Target, an MPN domain-containing protein from Sphingomonas: MQHQRAELPARITGSAEAESFFTSCFSDCDPTVENLFVAHLDSQARCLHLSRHIGDACSTDFPLRTIVATAASLGTAGLVLAHNHPSGDSRPSLSDFRATKKLCAVAEALDCFVLDHLVFGGGQCSSMRQLGVI

Starting minibinder, 94 residues: SFRFHLRDADGNIVEVDEDEAIEKLEEGGYTFLAPGENQGPDFFPLAIHARRYARALRRLLESDDDDEDARRARRRALRALRRAMRRYRRAVER

Here is the predicted structure of the unmutated complex.
């Protein structure tokens, strides 16, 4: 009855490891639906929590309040985000940039930093960290 | 001794120790490298501590009011910055 699901690793220590992990997460997802995954890390990059946000809520209403509330509750030091574009275009949209920067600004007040935001599409992945925008 | 990399006003990369880094950042005209500019290690603990010390520095620079309460706040910010830089150094050494 259950499909195998990606298990949250003990640590995610960099964007390469994050890409590998989130590739697994998306392999279990319907590729025609947007999903946003948010990994919460402590200051040693230990995984505290993984949240998943599905559908229109992640494409038009970035769940900023939910992410920040969870981060405050857990004492999150670092956030790693990943979402997919059903179109197959792995480039971040302008809306993606704006939402990510807004999250960066709000999380900083909690001593919490967005470490990367990965965008998946068509078997490819873009990293906002590598693009120099976060 | 551990070395930090800063960008000066002309865009040049300079390598400095901890005390020099604080001094140059306080003088102005120096910034940390942007996240994508330094192709240093892809290592999130280091990134977290670097961001924390950048935040501590920004607070220090913003504490430049000239009264007794402002000076006390500035000393607190400087201590926080030194702690953040030590944590950053430890993360690099791991």
């Amino acid at each position: 009855m259950q499909h195998q699901r990606a298990e949250l690793p003990a640590r995610i220590t960099g964007s390469a490891e994050a890409e590998s992990f989130f590739t697994s997460c998306f392999s279990d997802c319907d590729p025609t639906v947007e999903n946003l995954f948010v990994a919460h890390l402590d200051s040693q990059a230990r995984c505290l929590h993984l949240s998943r946000h599905i559908g229109d809520a992640c494409s038009t209403d970035f769940p900023l309040r939910t992410i920040v509330a969870t981060a405050a509750s857990l004492g999150t030091a670092g956030l790693v985000l990943a979402h997919n574009h059903p179109s197959g275009d792995s480039r971040p949209s302008l809306s993606d940039f704006r939402a990510t920067k807004k999250l960066c600004a709000v999380a900083e007040a909690l001593d919490c930093f967005v470490l990367d935001h990965l965008v998946f599409g068509g078997g490819q992945c873009s990293s906002m960290r590598q693009l120099g925008v976060i | 001794s551990f070395r930090f990399h800063l960008r000066d006003a002309d865009g040049n990369i300079v390598e400095v120790d901890e005390d020099e880094a604080i001094e140059k950042l306080e003088e102005g005209g120096y910034t940390f490298l942007a996240p994508g500019e330094n192709q240093g290690p892809d290592f999130f603990p280091l990134a977290i501590h670097a961001r924390r010390y950048a935040r501590a520095l920004r607070r220090l620079l913003e504490s430049d009011d000239d009264d007794e309460d402002a000076r006390r706040a500035r000393r607190r910010a400087l201590r926080a910055l030194r702690r953040a830089m030590r944590r950053y150094r430890r993360a690099v050494e791991r």

The site combined target loops (R11 to G14, D42 to A45, D111 to L115) with strand residues such as A77 and V80 and helical residues such as S15, E108 and R129. The binder met it with its second helix and the preceding loop. All structures and effects on binding here were computed, so they are plausible guesses rather than measurements.

## Mutant 1: position 51

The first swap was R51->Q, in the binder's second helix. The arginine had rested on target F113 and hydrogen-bonded to the backbone of target V114. Predicted affinity was maintained, and the starting design remained the baseline. Glutamine kept the F113 contact without the hydrogen bond, suggesting that neither that bond nor the charge was essential.

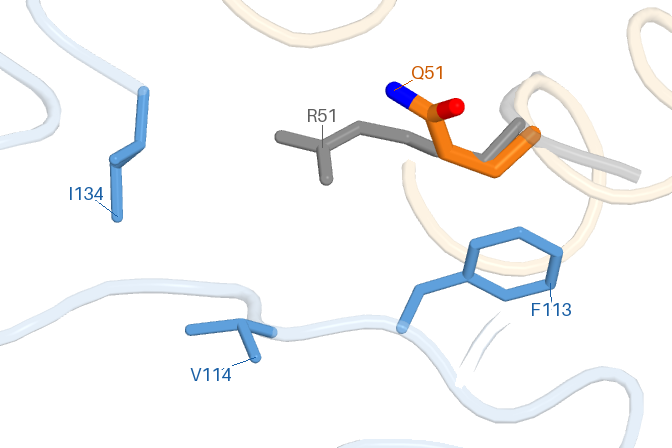
R51->Q beside target F113, V114 and I134, with the old side chain gray, the new one orange and target residues blue. These views use one predicted model apiece and draw its polar contacts as dashes; some don't hold up in repeat predictions, and the text doesn't count them.

## Mutant 2: position 51 again

R51->Y replaced the same arginine, against target F113 and V114, with an aromatic residue. Once it was made, the predicted interaction was greatly strengthened, and this mutant became the baseline. Y51 lay against target F113, as binder R55 now did, and binder H49 gained a hydrogen bond to the backbone of target S43. The ring may have helped seat the helix in this pose.

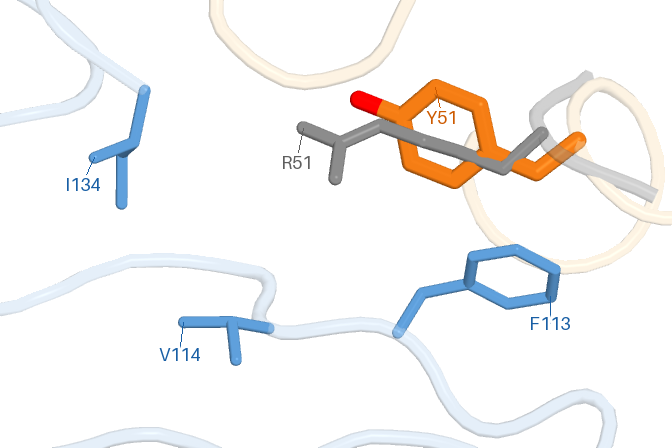
R51->Y beside target F113, V114 and I134.

## Mutant 3: positions 44, 51 and 58

F44->W, Y51->R and R58->M all lay in the helix. F44 had nestled among target I12, T13, G14, L41, V80 and L115, Y51 had touched target F113, and R58 had paired with target E108. The mutant was expected to bind far less avidly than the baseline. Tryptophan reached additional target residues and R51 paired with E108, but M58 had no stable partner. Undoing the earlier tyrosine swap may have contributed, though no swap was isolated.

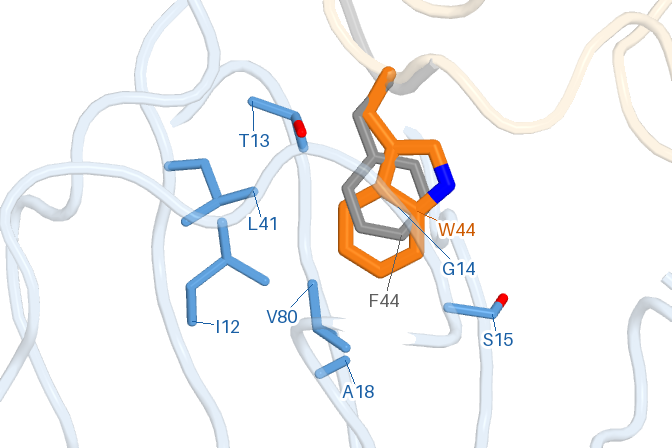
F44->W among target I12, T13, G14, S15, A18, L41 and V80.

## Mutant 4: position 41

P41->A changed a loop proline that only grazed target R129. The swap is worth a look because it severely impaired predicted binding. Alanine grazed R129 too, but neighboring binder D42 lost its contacts with target G14 and S15. Proline restricts the backbone, and may have held that aspartate in place.

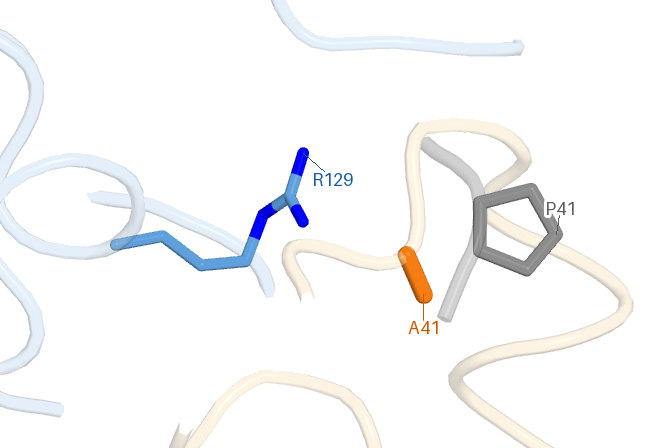
P41->A near target R129.

## Mutant 5: positions 37, 39 and 43

E37->L and Q39->E changed loop residues that brushed target I134 and R129, respectively, while F43->S removed a ring from target T13. Modelled engagement with the target faded sharply. The binder shifted, and although its new serine made a backbone hydrogen bond with T13, binder D42 again left target G14 and S15. Losing the ring or disturbing the loop could have been responsible.

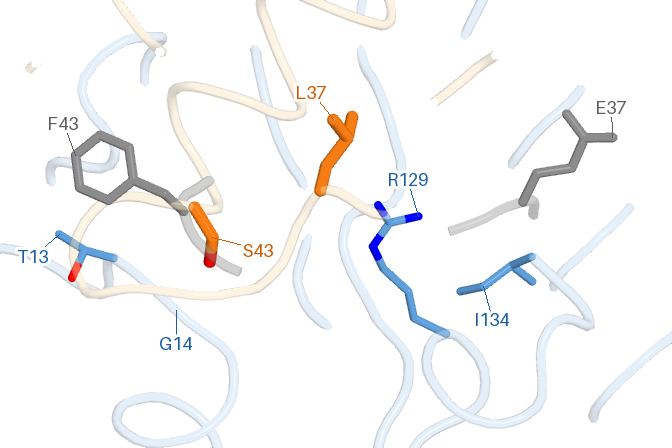
F43->S and E37->L with target T13, G14, R129 and I134.

## Mutant 6: positions 44, 52 and 59

F44->H, R52->Y and R59->L changed the helix. F44 had occupied the largely nonpolar pocket around target I12, V80 and L115. R52 had touched target F113 and the backbone of target D111, whose side chain paired with R59. The swaps made for a far worse predicted binder, with no reliable placement on the target. A more polar ring in the pocket and two fewer positive charges near D111 were both plausible causes.

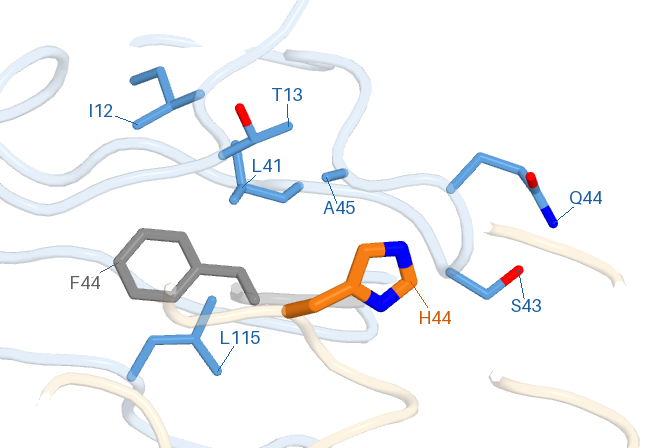
F44->H with target I12, T13, L41, S43, Q44, A45 and L115.

## Mutant 7: position 40

G40->D added an acidic side chain where the loop skimmed target R129. Predicted affinity decreased steeply. The aspartate still only skimmed R129, the binder shifted, and its F44 lost touch with target L41. This version of the loop, already acidic at D42, may have accommodated another negative charge poorly.

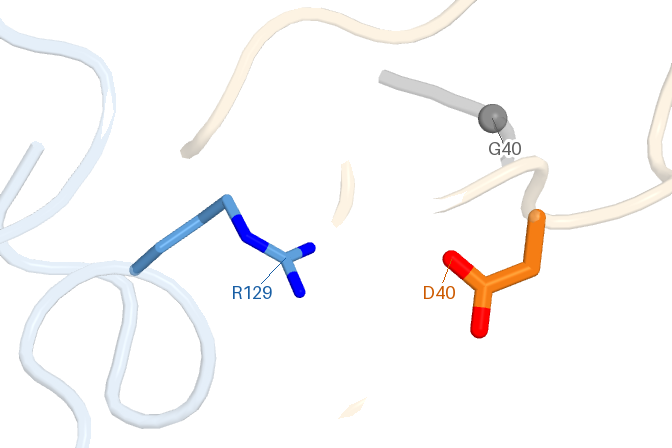
G40->D near target R129.

## Mutant 8: position 49

H49->Y replaced the helix histidine that hydrogen-bonded to the backbone of target S43. With this swap, the predicted interaction was undermined. Tyrosine found no lasting contact, and binder R55 lost its salt bridge to target E108 while gaining a hydrogen bond to the backbone of target A109. In this pose, the larger ring apparently could not take over from histidine.

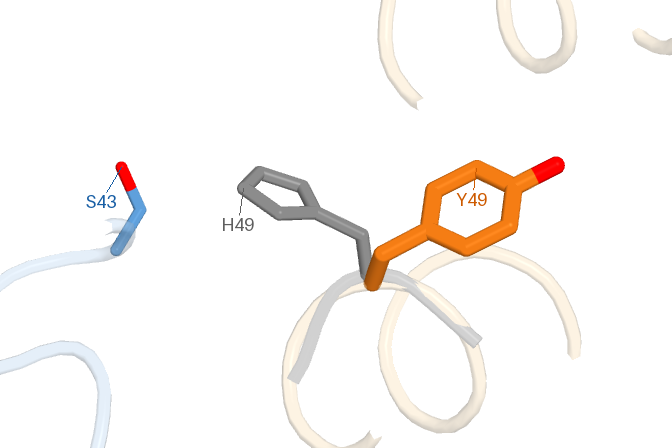
H49->Y beside target S43.

## Mutant 9: positions 42, 49 and 57

D42->N, H49->Y and L57->R came together. D42 had touched target G14, hydrogen-bonded to the backbone of target S15 and A16, and paired with target R129. H49 had bonded to target S43, and L57, farther along the helix, had no regular partner.

The mutant was expected to bind more avidly than the baseline, and all three swaps were carried forward. In a shifted pose, N42 hydrogen-bonded to the backbone of target L115, Y49 packed against and bonded to target S43, and Y51 bonded to target R129. R57 made no persistent contact. Since H49->Y alone had hurt, the shift probably gave that tyrosine a better setting.

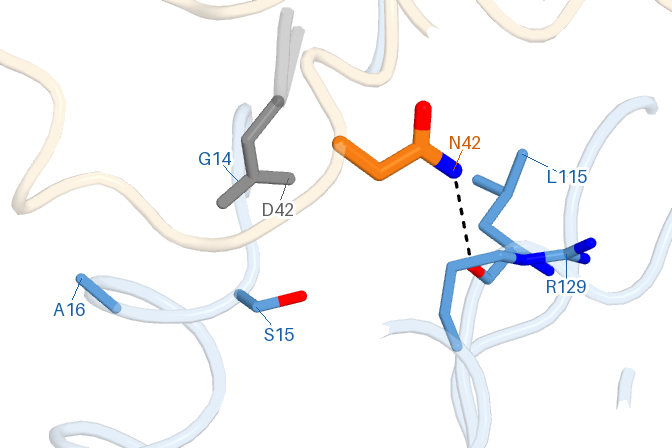
D42->N with target G14, S15, A16, L115 and R129.

## Mutant 10: positions 44, 45 and 47

F44->L, P45->V and A47->V altered the start of the helix. F44 had sat in its pocket, P45 had touched target T13 and A45, and A47 had grazed target L115. The set merits a look because it badly impaired predicted binding. Valine 47 reached target F113 and L115, but valine 45 touched only target Q44, and leucine no longer reached target V80. A less well filled pocket was one possible cause.

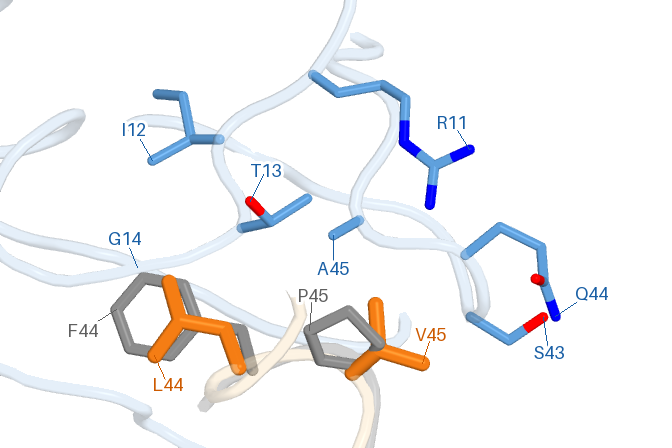
F44->L and P45->V with target R11, I12, T13, G14, S43, Q44 and A45.

## Mutant 11: positions 43, 44 and 47

F43->L, F44->V and A47->L replaced the ring on target T13, the ring in the pocket and the alanine near target L115. Predicted engagement faded greatly. The binder took a different pose, with V44 touching only target T13, L43 on target T13 and G14, and L47 on target S43, A77 and L115. Valine was probably too short to anchor the helix, although its effect was not isolated.

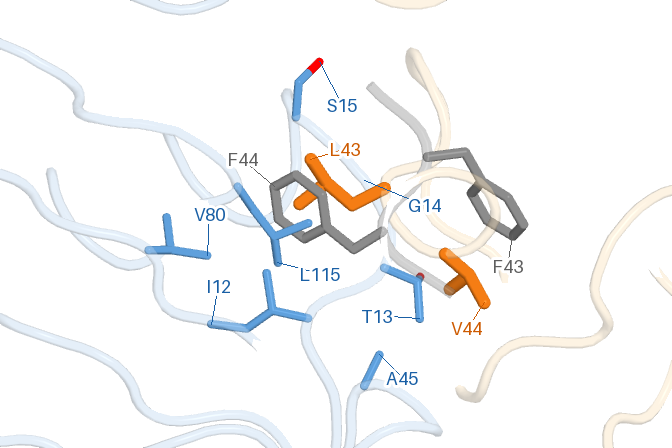
F44->V and F43->L with target I12, T13, G14, S15, A45, V80 and L115.

## Mutant 12: position 51

Y51->Q replaced the tyrosine that now lay on target F113 and L115 and hydrogen-bonded to target R129. The swap made for an essentially unchanged predicted binder, and the baseline stood. Glutamine kept only the F113 contact. The ring's earlier advantage thus seemed to depend on context, and may have mattered less after the pose shifted.

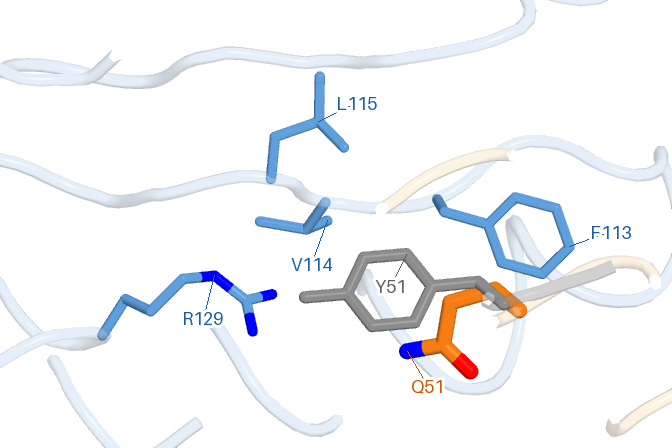
Y51->Q with target F113, V114, L115 and R129.

## Mutant 13: positions 7, 43 and 44

R7->Y changed a first-strand residue that brushed target Q130, while F43->T and F44->Q replaced the rings on target T13 and in the pocket. Predicted affinity fell drastically, and no trustworthy pose emerged. Polar side chains were presumably poor substitutes for the two rings, since burying them means shedding bound water.

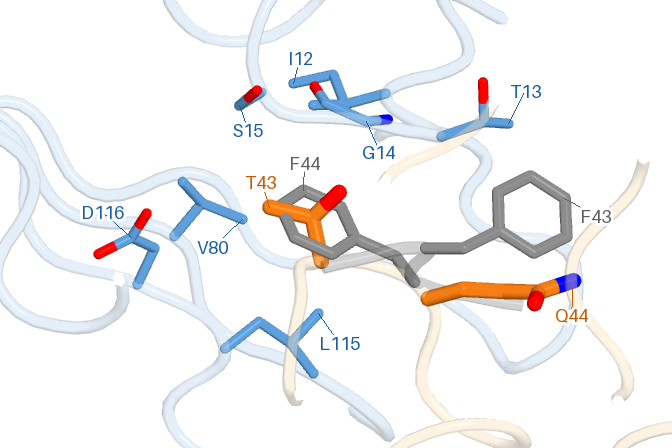
F44->Q and F43->T with target I12, T13, G14, S15, V80, L115 and D116.

## Mutant 14: position 41

P41->G removed the loop proline, which by now rested on target S15, R129 and Q130. Once it was gone, the predicted interaction was preserved, and the baseline was kept. Glycine made no consistent contact, while binder Y51 gained packing against target R129. Proline may have become dispensable once there was no binder D42 to position.

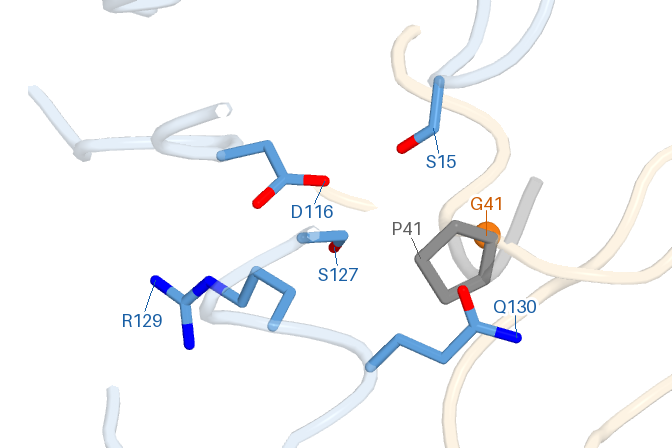
P41->G with target S15, D116, S127, R129 and Q130.

## Mutant 15: position 42

N42->V replaced the loop asparagine that bonded to the backbone of target L115 and touched target R129. The mutant was expected to bind about as avidly as the baseline, which stayed in place. Valine kept the R129 contact, but the L115 bond disappeared, as did the bond from binder Y51 to R129. Neither appeared essential.

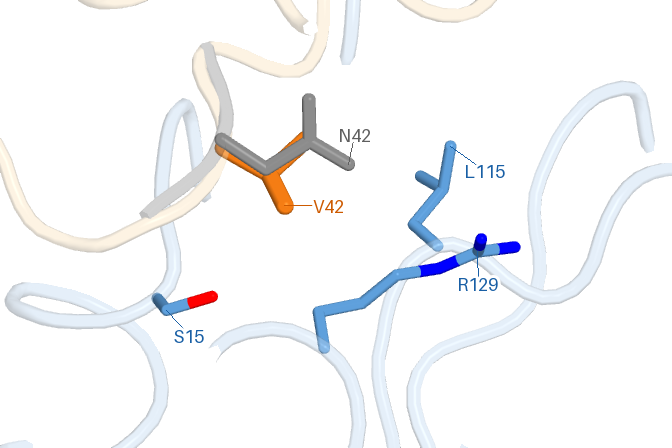
N42->V with target S15, L115 and R129.

## Mutant 16: positions 7, 44 and 51

R7->A, F44->E and Y51->D replaced residues by target Q130, in the pocket, and against target F113, L115 and R129, respectively. They deserve a look because they drastically impaired predicted binding. The binder could not be placed with any certainty. Carboxylates are costly to bury, and two now stood where rings had met largely nonpolar surfaces, which probably contributed.

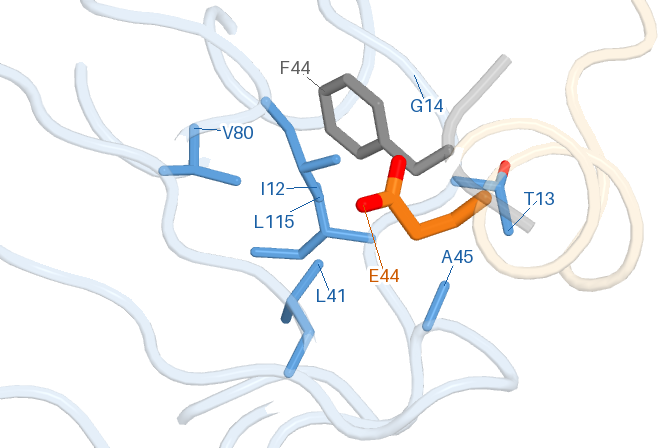
F44->E, overlaid on the baseline's pose, with target I12, T13, G14, L41, A45, V80 and L115.

## Mutant 17: positions 41, 43 and 48

P41->L, F43->Y and I48->A spanned the loop and helix. P41 had touched target S15, R129 and Q130, F43 had touched target T13, and I48 had packed against target S43, A77 and L115. Computed engagement faded steeply, leaving no dependable pose. Trimming isoleucine may have opened a cavity, but the other swaps could also have been responsible.

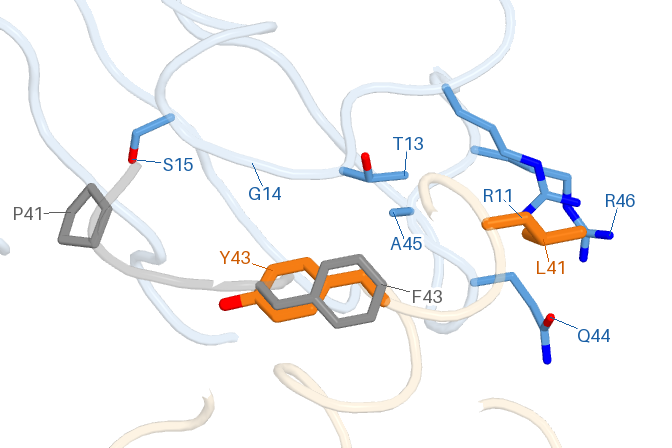
P41->L and F43->Y, overlaid on the baseline's pose, with target R11, T13, G14, S15, Q44, A45 and R46.

## Mutant 18: positions 38, 52 and 55

N38->R changed a loop residue with no regular partner. R52->L and R55->N removed helix arginines that both paired with target D111 and touched target F113, with R55 also bonding to the backbone of target E108. These swaps made for a far worse predicted binder. The pose changed, and none of the new residues held a contact. The arginines had probably secured this part of the helix to the acidic patch.

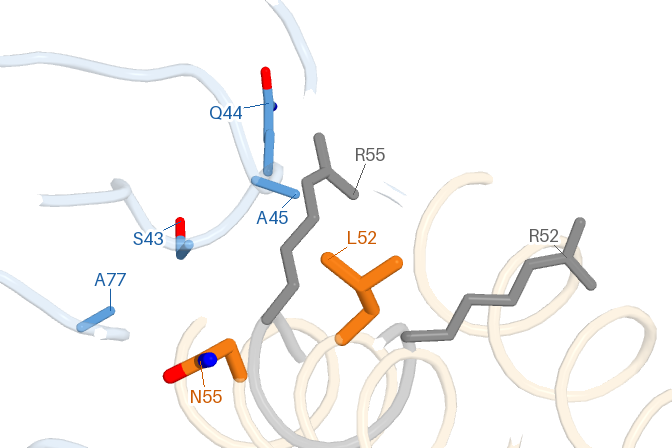
R55->N and R52->L with target S43, Q44, A45 and A77, the old binder overlaid on the new pose.

## Mutant 19: positions 38, 40 and 47

N38->H and G40->D changed loop residues without stable contacts, and A47->L enlarged the helix residue grazing target L115. Predicted affinity increased, and the mutant became the baseline. L47 packed against target L115 and R129, D40 brushed target T13 and G14, and H38 remained free. Leucine plausibly filled spare room, though it was never tested alone. D40, harmful earlier, may have been easier to accommodate without binder D42.

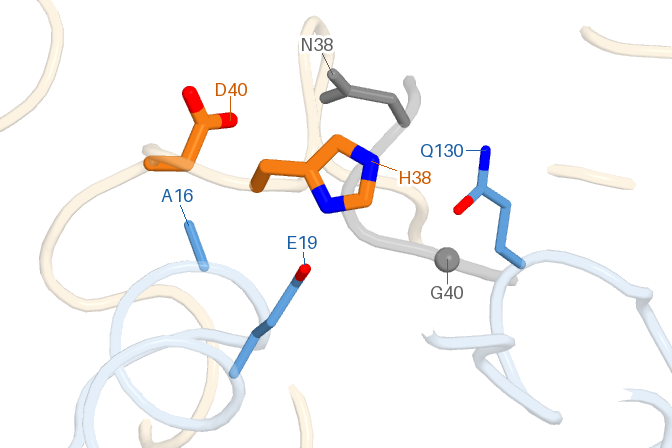
G40->D and N38->H with target A16, E19 and Q130, the old binder overlaid on the new pose.

## The final design and its target

Mutant 19 was the best overall, with a confidently modelled interface and far better predicted binding than the start. It carried N38->H, G40->D, D42->N, A47->L, H49->Y, R51->Y and L57->R.

Final sequence: SFRFHLRDADGNIVEVDEDEAIEKLEEGGYTFLAPGEHQDPNFFPLLIYAYRYARARRRLLESDDDDEDARRARRRALRALRRAMRRYRRAVER

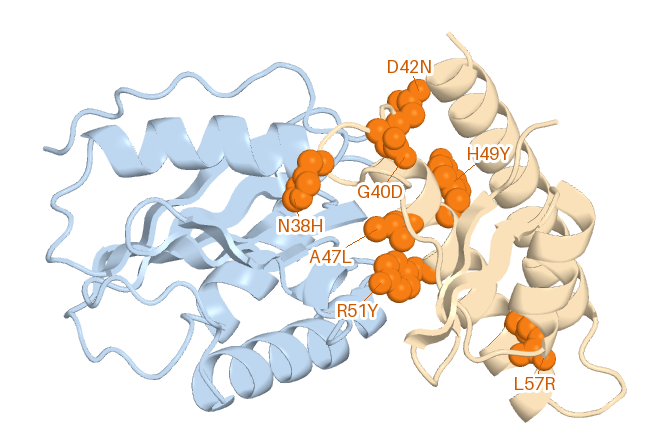
The final complex, with the target pale blue, the binder pale orange and side chains that differ from the start as orange spheres.

The predictions favored a nonpolar core of binder F43, F44, L47 and I48. F44 sat among target I12, T13, G14, V80 and L115, and both phenylalanines made backbone hydrogen bonds with T13. Every mutant that replaced F44 fared far worse, though each also carried other swaps.

Around that core, they favored binder Y49 against target S43 and Q44, given the accompanying swaps, and tyrosine at 51 against target F113, where glutamine served equally well in the later pose. They also favored arginines at binder 52, 55 and 58, facing target F113 and the acidic E108 and D111. Loop preferences at binder 40 to 42 depended on context, so they needed rechecking whenever the pose moved.

The predictions argued against shrinking the core side chains, putting polar or charged groups in the pocket, and stripping positive charge from the helix where it faced the target's acidic patch.